Target, a bacterial lyase family protein (possibly a single domain of it): SPQISALGQLKAACAQVNKDLGLLDAEKADAIIVAAKEIAANEHDDQFPIDVFQTGSGTSSNMNTNEVIANLALEHLGYAKGRYDVINPNDHVNKSQSTNDAYPSGFRLGLYAQVEALLA

Starting antibody Fv: VH: EVQLVESGGGLVQPGGSLRLSCAASGYSITTGGLHWVRQAPGKGLEWVGYNLIRIGVINYNEKFKGRFTISSDKSKNTAYLQMNSLRAEDTAVYYCSRRDKIGGLDYWGQGTLVTVSS VL: DIQMTQSPSSLSASVGDRVTITCRASQAVGSYLAWYQQKPGKAPKLLIYSASTLQTGVPSRFSGSGSGTDFTLTISSLQPEDFATYYCQEYISSESTFGQGTKVEIK

Predicted complex (target, then binder):
């Protein structure tokens, strides 16, 4: 769906920014970017429950997207799904996206640049 | 047990080429990343690049881009470092190493010596 | 890319001494830092990863500390087998960088 594709694009952009800023391990970032781009191409729509968007949908959709990406990235590196000690949906996929973190201004500027590149 | 064995080193003239091999056993090279590191005689360690072999993502130390090519053959559980346009300063022991899933490079081969001399 | 500067470049110490080696990154690397030991003619051996986590099988006299840009490897009581060169490495960036090394000689 367009919503799933948009989530994939956003997560790929975030992972790229985290990689560029040295906030996320480069190998993990590479696997996450590949996984997120597959989601952006709608290759994994069956991993997204239809009801995720209804109640608390922004938070639930984000958490579900993080888990799908983490497990795809794990598979892409040759690890079993659920090995969150290797790639964690919160610590790695959702890195720098929490409203409670004091982010450097560079992440927000970097994300803005990535989104502009996507819209071109 | 995890083992990495480098081969293909030797004497080559400046401008020449060599292909190094890194044969792995005890694990699949498609798990995690595989790194190349070199050490010139009497000098420190210098990172060359890595390959996330399962998905084909490769990153190089910019110093070597265009001259060195990282590749693999999954069916032989073997990684390769193709070195072209070799120079005297490329003389080094070349190691392959596996990146630990949580941290650093936890398994190393014994290295293969490349000597670039007239 | 990130430059990693180790201090000192070499040192000489007696068995039983406390030895401290420092590593400074040109920009923050979080806790994505490893320490390696290399003896002459041998491949490097991983000692510490994630700045402070001891690799399995490494003696407890080795410890790592620091975060961000300033990191320390400590050998609490130097042993004869600890004669080696030690390297730090950042592994956050796609162009990972090693420090230049610290040679530890036992008097």
């Amino acid at each position: 769906s367009p919503q799933i594709s948009a989530l994939g694009q956003l997560k790929a952009a975030c992972a790229q920014v985290n990689k560029d800023l040295g906030l996320l391990d480069a190998e993990k970032a590479d696997a996450i970017i590949v996984a997120a781009k597959e989601i952006a191409a709608n290759e994994h729509d069956d991993q997204f429950p239809i009801d995720v968007f209804q109640t608390g949908s922004g938070t639930s959709s984000n958490m579900n997207t993080n888990e799908v990406i983490a497990n795809l990235a794990l598979e892409h590196l040759g690890y079993a799904k659920g090995r969150y000690d290797v790639i964690n949906p919160n610590d790695h996929v959702n890195k720098s996206q929490s409203t409670n973190d004091a982010y450097p201004s560079g992440f927000r500027l970097g994300l803005y640049a990535q989104v502009e590149a996507l819209l071109a | 047990e995890v083992q990495l064995v480098e081969s293909g080193g030797g004497l080559v003239q400046p401008g020449g080429s060599l292909r190094l091999s890194c044969a792995a056993s005890g694990y699949s090279i498609t798990t995690g990343g595989l790194h190349w590191v070199r050490q010139a005689p009497g000098k420190g360690l210098e990172w060359v690049g890595y390959n996330l072999i399962r998905i084909g993502v490769i990153n190089y130390n910019e110093k070597f881009k265009g001259r060195f090519t990282i590749s693999s053959d999954k069916s032989k559980n073997t990684a390769y470092l193709q070195m072209n346009s070799l120079r005297a300063e490329d003389t080094a022991v070349y190691y392959c190493s596996r990146r630990d899933k949580i941290g650093g490079l936890d398994y190393w081969g014994q290295g293969t010596l490349v000597t670039v001399s007239s | 890319d990130i430059q990693m500067t180790q201090s000192p470049s070499s040192l000489s110490a007696s068995v039983g001494d406390r030895v401290t080696i420092t590593c400074r990154a040109s920009q923050a690397v979080g806790s994505y830092l490893a320490w390696y030991q290399q003896k002459p003619g041998k491949a490097p051996k991983l000692l510490i990863y994630s700045a402070s986590t001891l690799q399995t099988g490494v003696p407890s006299r080795f410890s790592g500390s620091g975060s961000g840009t300033d990191f320390t490897l400590t050998i609490s009581s130097l042993q004869p087998e600890d004669f080696a060169t030690y390297y730090c490495q950042e592994y956050i960036s796609s162009e990972s960088t090693f420090g230049q090394g610290t040679k530890v000689e036992i008097k």

The site took in the target's stretch from K19 to V34, including acidic D25, E27 and D30, along with helical E75 to L77 and the following loop, which carries Y79, R83 and V86. Binder residues are marked HC (heavy chain) or LC (light chain) and numbered sequentially along each chain; unmarked residues belong to the target. All structures and binding effects here were computed, and none was measured. Each variant was built on and compared with the baseline, the best design up to that point.

When HC T31D and LC S93R were put into the starting design, predicted affinity fell sharply. HC T31 had rested against Y79, whereas the aspartate only grazed L77 and G78. LC R93 reached further than the serine, lying against G22 and hydrogen-bonding to the L21 backbone. An unpaired carboxylate may have been costly, but neither swap was tested alone.

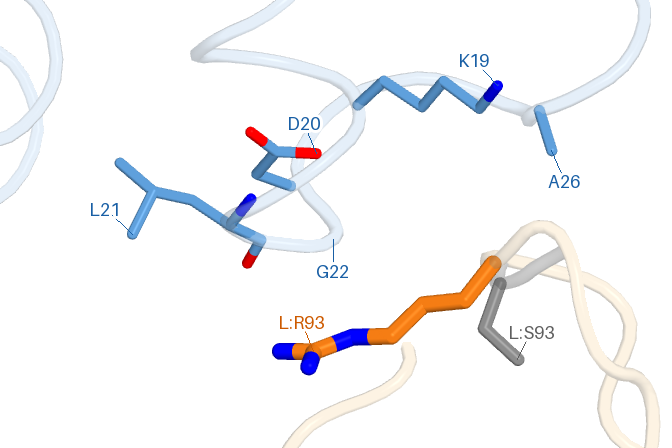
LC S93R near target L21, G22 and A26, with the old side chain in gray, the new one in orange and target residues in blue. Throughout, dashed lines are the polar contacts of just the one model drawn; the text counts only contacts that most of the models share.

The variant with HC I55P and LC S31N came out ahead in predicted affinity and became the baseline. Proline kept the isoleucine's packing on V34 and H76, and HC Y50 gained a hydrogen bond to the A26 backbone. LC 31 had no lasting target contact as either residue. Proline may have stiffened CDR-H2 in a useful shape, though the gain belonged to the pair.

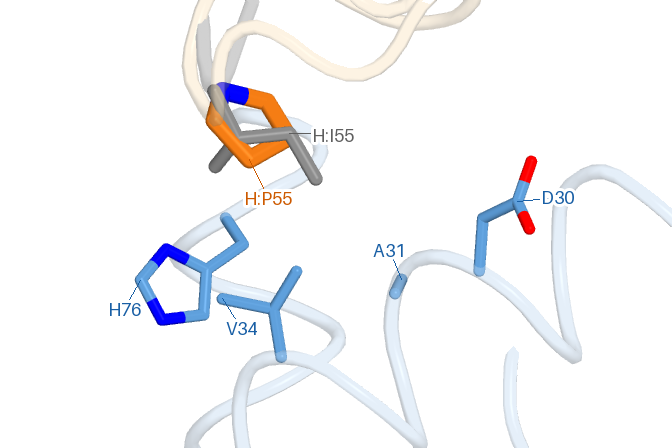
HC I55P beside target V34 and H76.

For HC L52P with HC P55D, the predicted direction of binding was steeply downward. The variant could not be placed on the target with confidence. In the baseline, HC L52 lay against E27, D30 and L77, and HC P55 against V34 and H76. Proline could have distorted the loop at HC 52, and aspartate would plausibly be a poor neighbour for nonpolar V34.

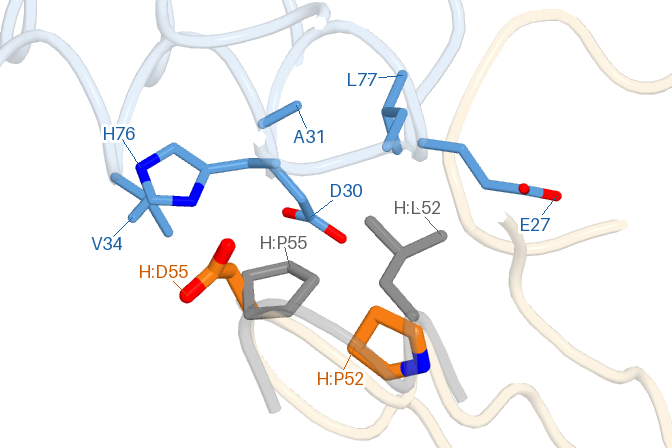
HC L52P and HC P55D laid onto the earlier design's pose, near target E27, D30, V34, H76 and L77.

With HC I102L in the binder, predicted affinity held about level, and the baseline stayed. The isoleucine had touched V86, while the leucine found no stable partner, suggesting that this contact contributed little.

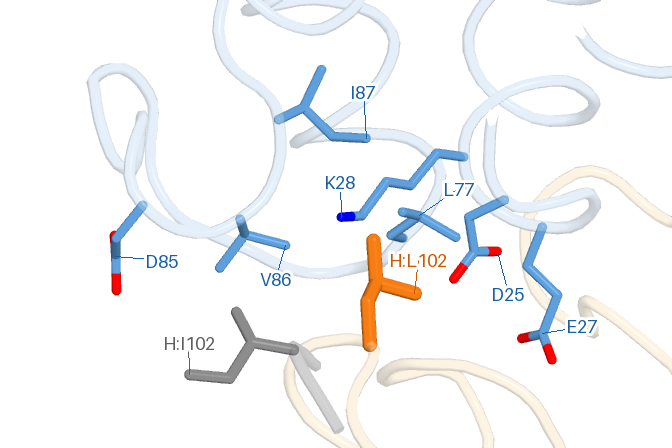
HC I102L with target D85, V86 and I87 among its neighbours.

The variant carrying HC T30S and HC N59G showed a large drop in predicted affinity. HC 30 only brushed the target around L77 and G78, before and after. Glycine at HC 59 gave up the asparagine's hydrogen bond to D30, and the bond from HC Y50 to the A26 backbone also disappeared. Losing a partner for the D30 carboxylate seemed the likelier cause, although the swaps were not separated.

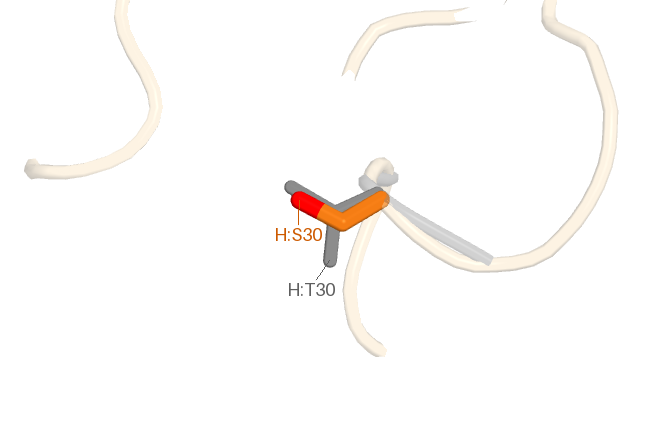
HC T30S, with no target residue close enough to be drawn.

For HC R54Y, predicted binding went far down. Both arginine and tyrosine packed on H76, so the contacts did not explain the loss. A rigid aromatic ring may have suited this helix end less well than a flexible polar chain.

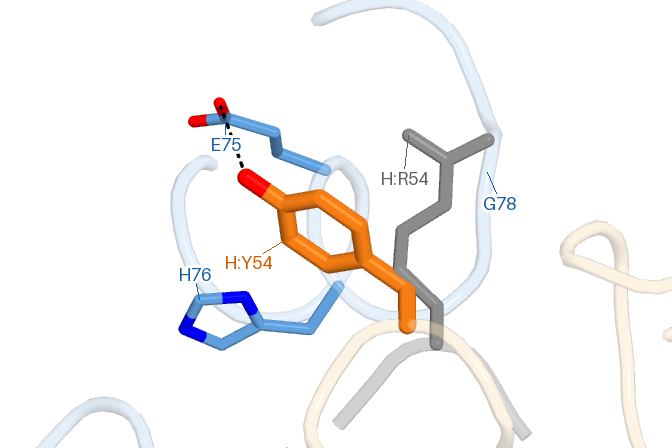
HC R54Y beside target E75, H76 and G78.

When HC T31M and LC I92V went in, predicted affinity fell. Methionine kept the contact with Y79 and added G78. LC I92 had covered G22, L23 and L24 and made a backbone-to-backbone hydrogen bond with A26; valine retained only G22. HC Y50 also lost its bond to A26. The shorter side chain may have seated CDR-L3 less well, but the methionine could have contributed too.

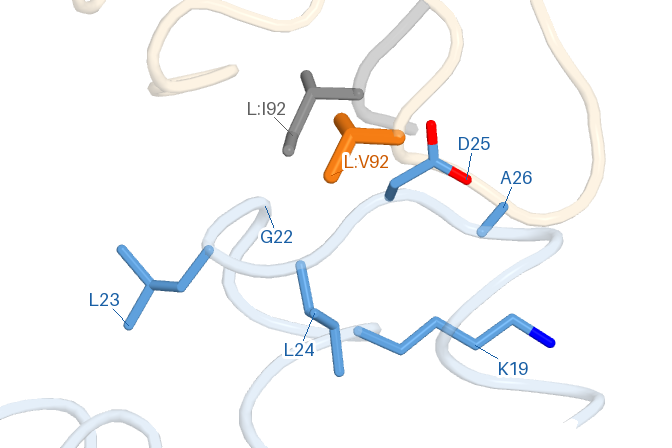
LC I92V against the target stretch from G22 to A26.

The pairing of HC L52R and HC K101G was scored far lower in predicted affinity. No reliable binding arrangement emerged. The leucine had fitted against E27, D30 and L77, and the lysine against Y79 and V86. Arginine may have been too large for the leucine's place despite the nearby acids, while glycine removed a side chain and could have loosened CDR-H3.

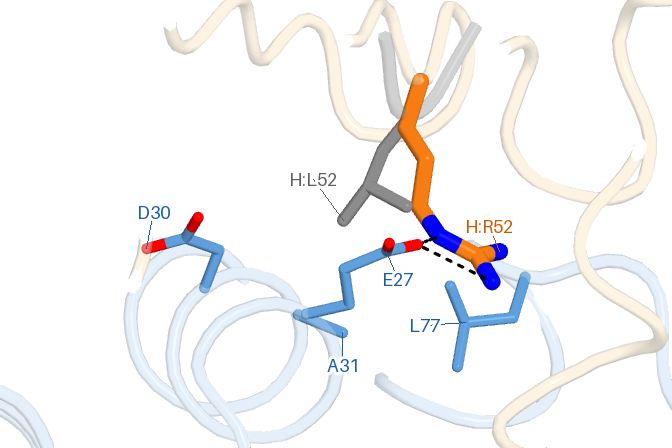
HC L52R among target E27, D30, A31 and L77.

For HC T30I with LC Y32N, predicted binding moved upward, and this variant became the baseline. HC 30 remained at the fringe of the interface. LC Y32 had pressed against D25, which the smaller asparagine only skimmed, and LC Q27 gained a hydrogen bond to the L21 backbone. Removing a ring from beside a carboxylate may have let the light chain settle more comfortably.

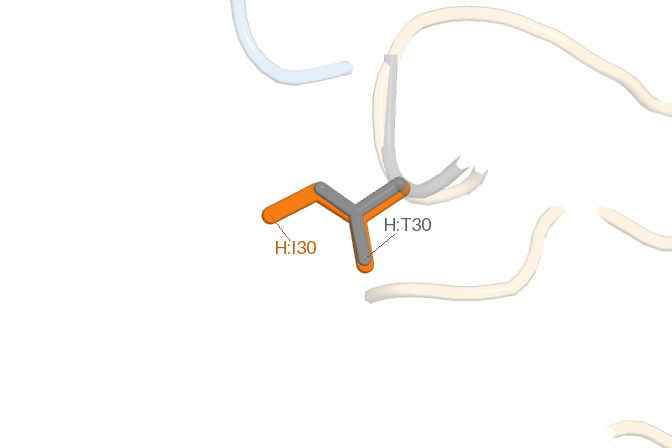
HC T30I, with no target residue near enough to appear.

Putting HC Y50L and LC Y91D into the binder lowered predicted affinity greatly. The complex could not be modelled with confidence. HC Y50 had packed on A26 and E27 and hydrogen-bonded to D30 and the A26 backbone, bonds that a leucine side chain cannot make. LC Y91 had only grazed D25, but aspartate there would bring like charges together. Either swap could have been responsible.

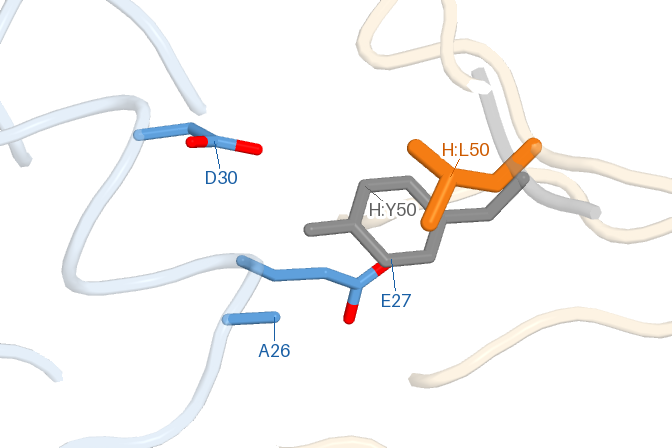
HC Y50L near target A26, E27 and D30.

The reversion HC I30T registered as flat in predicted affinity, so the baseline kept its isoleucine. Both residues made only glancing contact around L77 and G78, though HC R54 picked up packing on G78. This suggested that the earlier gain had come mainly from LC Y32N.

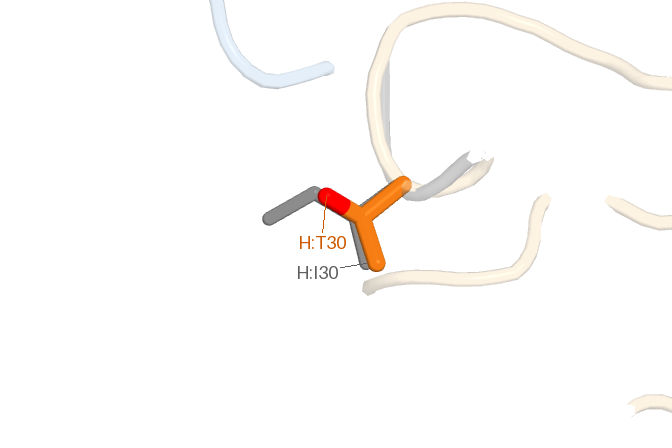
HC I30T, shown without target residues because none is close enough.

For HC T31I with HC R54Q, predicted binding moved in no clear direction, and neither swap was kept. Isoleucine lost the threonine's packing on Y79. Glutamine matched the arginine's contacts here, hydrogen-bonding to the E75 backbone and packing on H76. Unless the effects cancelled, neither packing between HC 31 and Y79 nor a positive charge at HC 54 was essential.

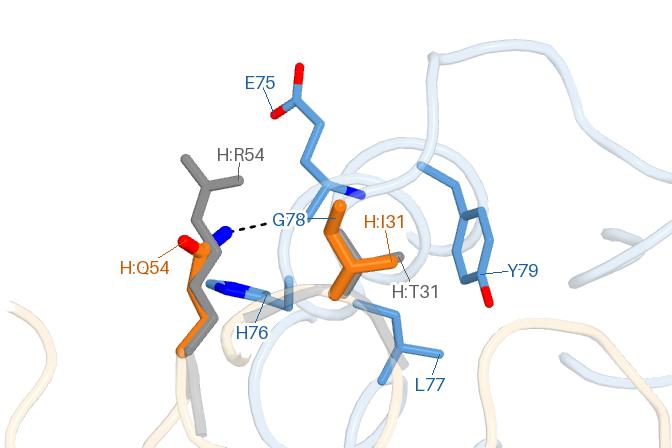
HC T31I and HC R54Q along the target stretch from E75 to Y79.

When HC K101Q was introduced, predicted affinity rose, giving a new baseline. The lysine had packed on Y79 and V86, with its positive charge close to R83. Glutamine hydrogen-bonded to E27 and Y79, packed on L77, and bonded to K28 through its backbone. The HC D100 backbone also bonded to Y79, and HC I102 packed on V86. Relief of charge repulsion and the new polar contacts probably outweighed the hydrogen bonds lost from HC Y50 to A26, HC N59 to K19 and LC Q27 to L21.

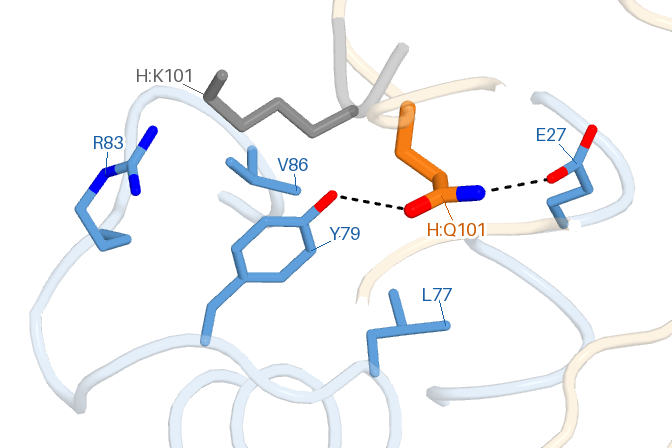
HC K101Q among target E27, L77, Y79, R83 and V86.

The variant with HC L52A and HC R54Y fell far behind in predicted affinity. It gave no trustworthy placement on the target. Alanine would leave much of the leucine's space against E27, D30 and L77 empty, and tyrosine replaced an arginine bonded to the E75 backbone. Because HC R54Y had already fared badly alone, the cost of the alanine remained unclear.

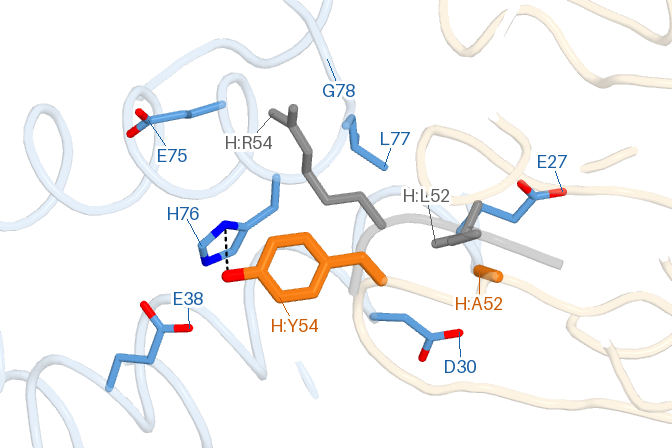
HC L52A and HC R54Y near target E27, D30, E75, H76 and L77.

For HC P55Y with HC D100Y, predicted binding turned sharply downward. HC Y55 still packed on V34 and H76, but HC Y100 lost the backbone hydrogen bond to Y79. HC T31 came off Y79, HC G32 lost its backbone bond with L77, and HC R54 switched from the E75 backbone to that of H76. HC Y50 regained its bond to A26. The added bulk may have shifted the heavy-chain loops, with neither swap clearly to blame.

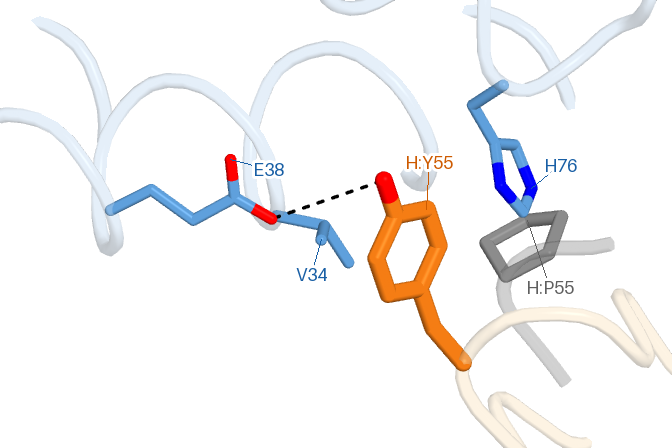
HC P55Y near target V34, E38 and H76.

The best design overall carried HC T30I, HC I55P, HC K101Q, LC S31N and LC Y32N. Its predicted binding was far better than that of the starting design, and its interface was modelled with confidence.

Final sequence: VH: EVQLVESGGGLVQPGGSLRLSCAASGYSIITGGLHWVRQAPGKGLEWVGYNLIRPGVINYNEKFKGRFTISSDKSKNTAYLQMNSLRAEDTAVYYCSRRDQIGGLDYWGQGTLVTVSS VL: DIQMTQSPSSLSASVGDRVTITCRASQAVGNNLAWYQQKPGKAPKLLIYSASTLQTGVPSRFSGSGSGTDFTLTISSLQPEDFATYYCQEYISSESTFGQGTKVEIK

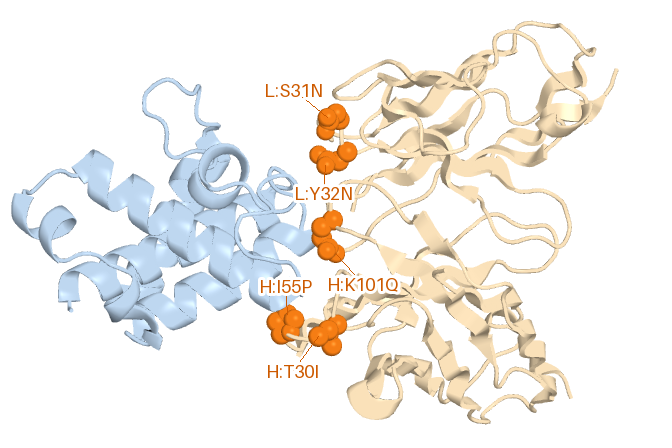
The final complex, with the target in pale blue, the binder in pale orange and side chains that differ from the start as orange spheres.

Overall, the predictions favored a binder that gave the target's acids polar partners: HC R99 in salt bridges with D25 and E27, HC H35 bonded to E27, and HC Y50 and HC N59 bonded to D30. The clearest single gain came from a neutral amide at HC 101, which bridged E27 and Y79 without bringing a positive charge near R83. Moderately sized nonpolar residues supplied the packing, with HC L52 against E27, D30 and L77, HC P55 against V34 and H76, and LC I92 along G22 to L24. HC 54 suited a flexible hydrogen-bond donor, arginine or apparently glutamine, and LC 32 seemed to prefer asparagine to tyrosine. HC 30 and HC 102 tolerated the swaps tested there alone.

The predictions most clearly disfavored tyrosine at HC 54. On the weaker evidence of paired swaps, they also argued against replacing HC L52, removing the D30 partners, shortening LC I92, placing tyrosine at HC 55 or HC 100, and adding aspartate at HC 31, HC 55 or LC 91.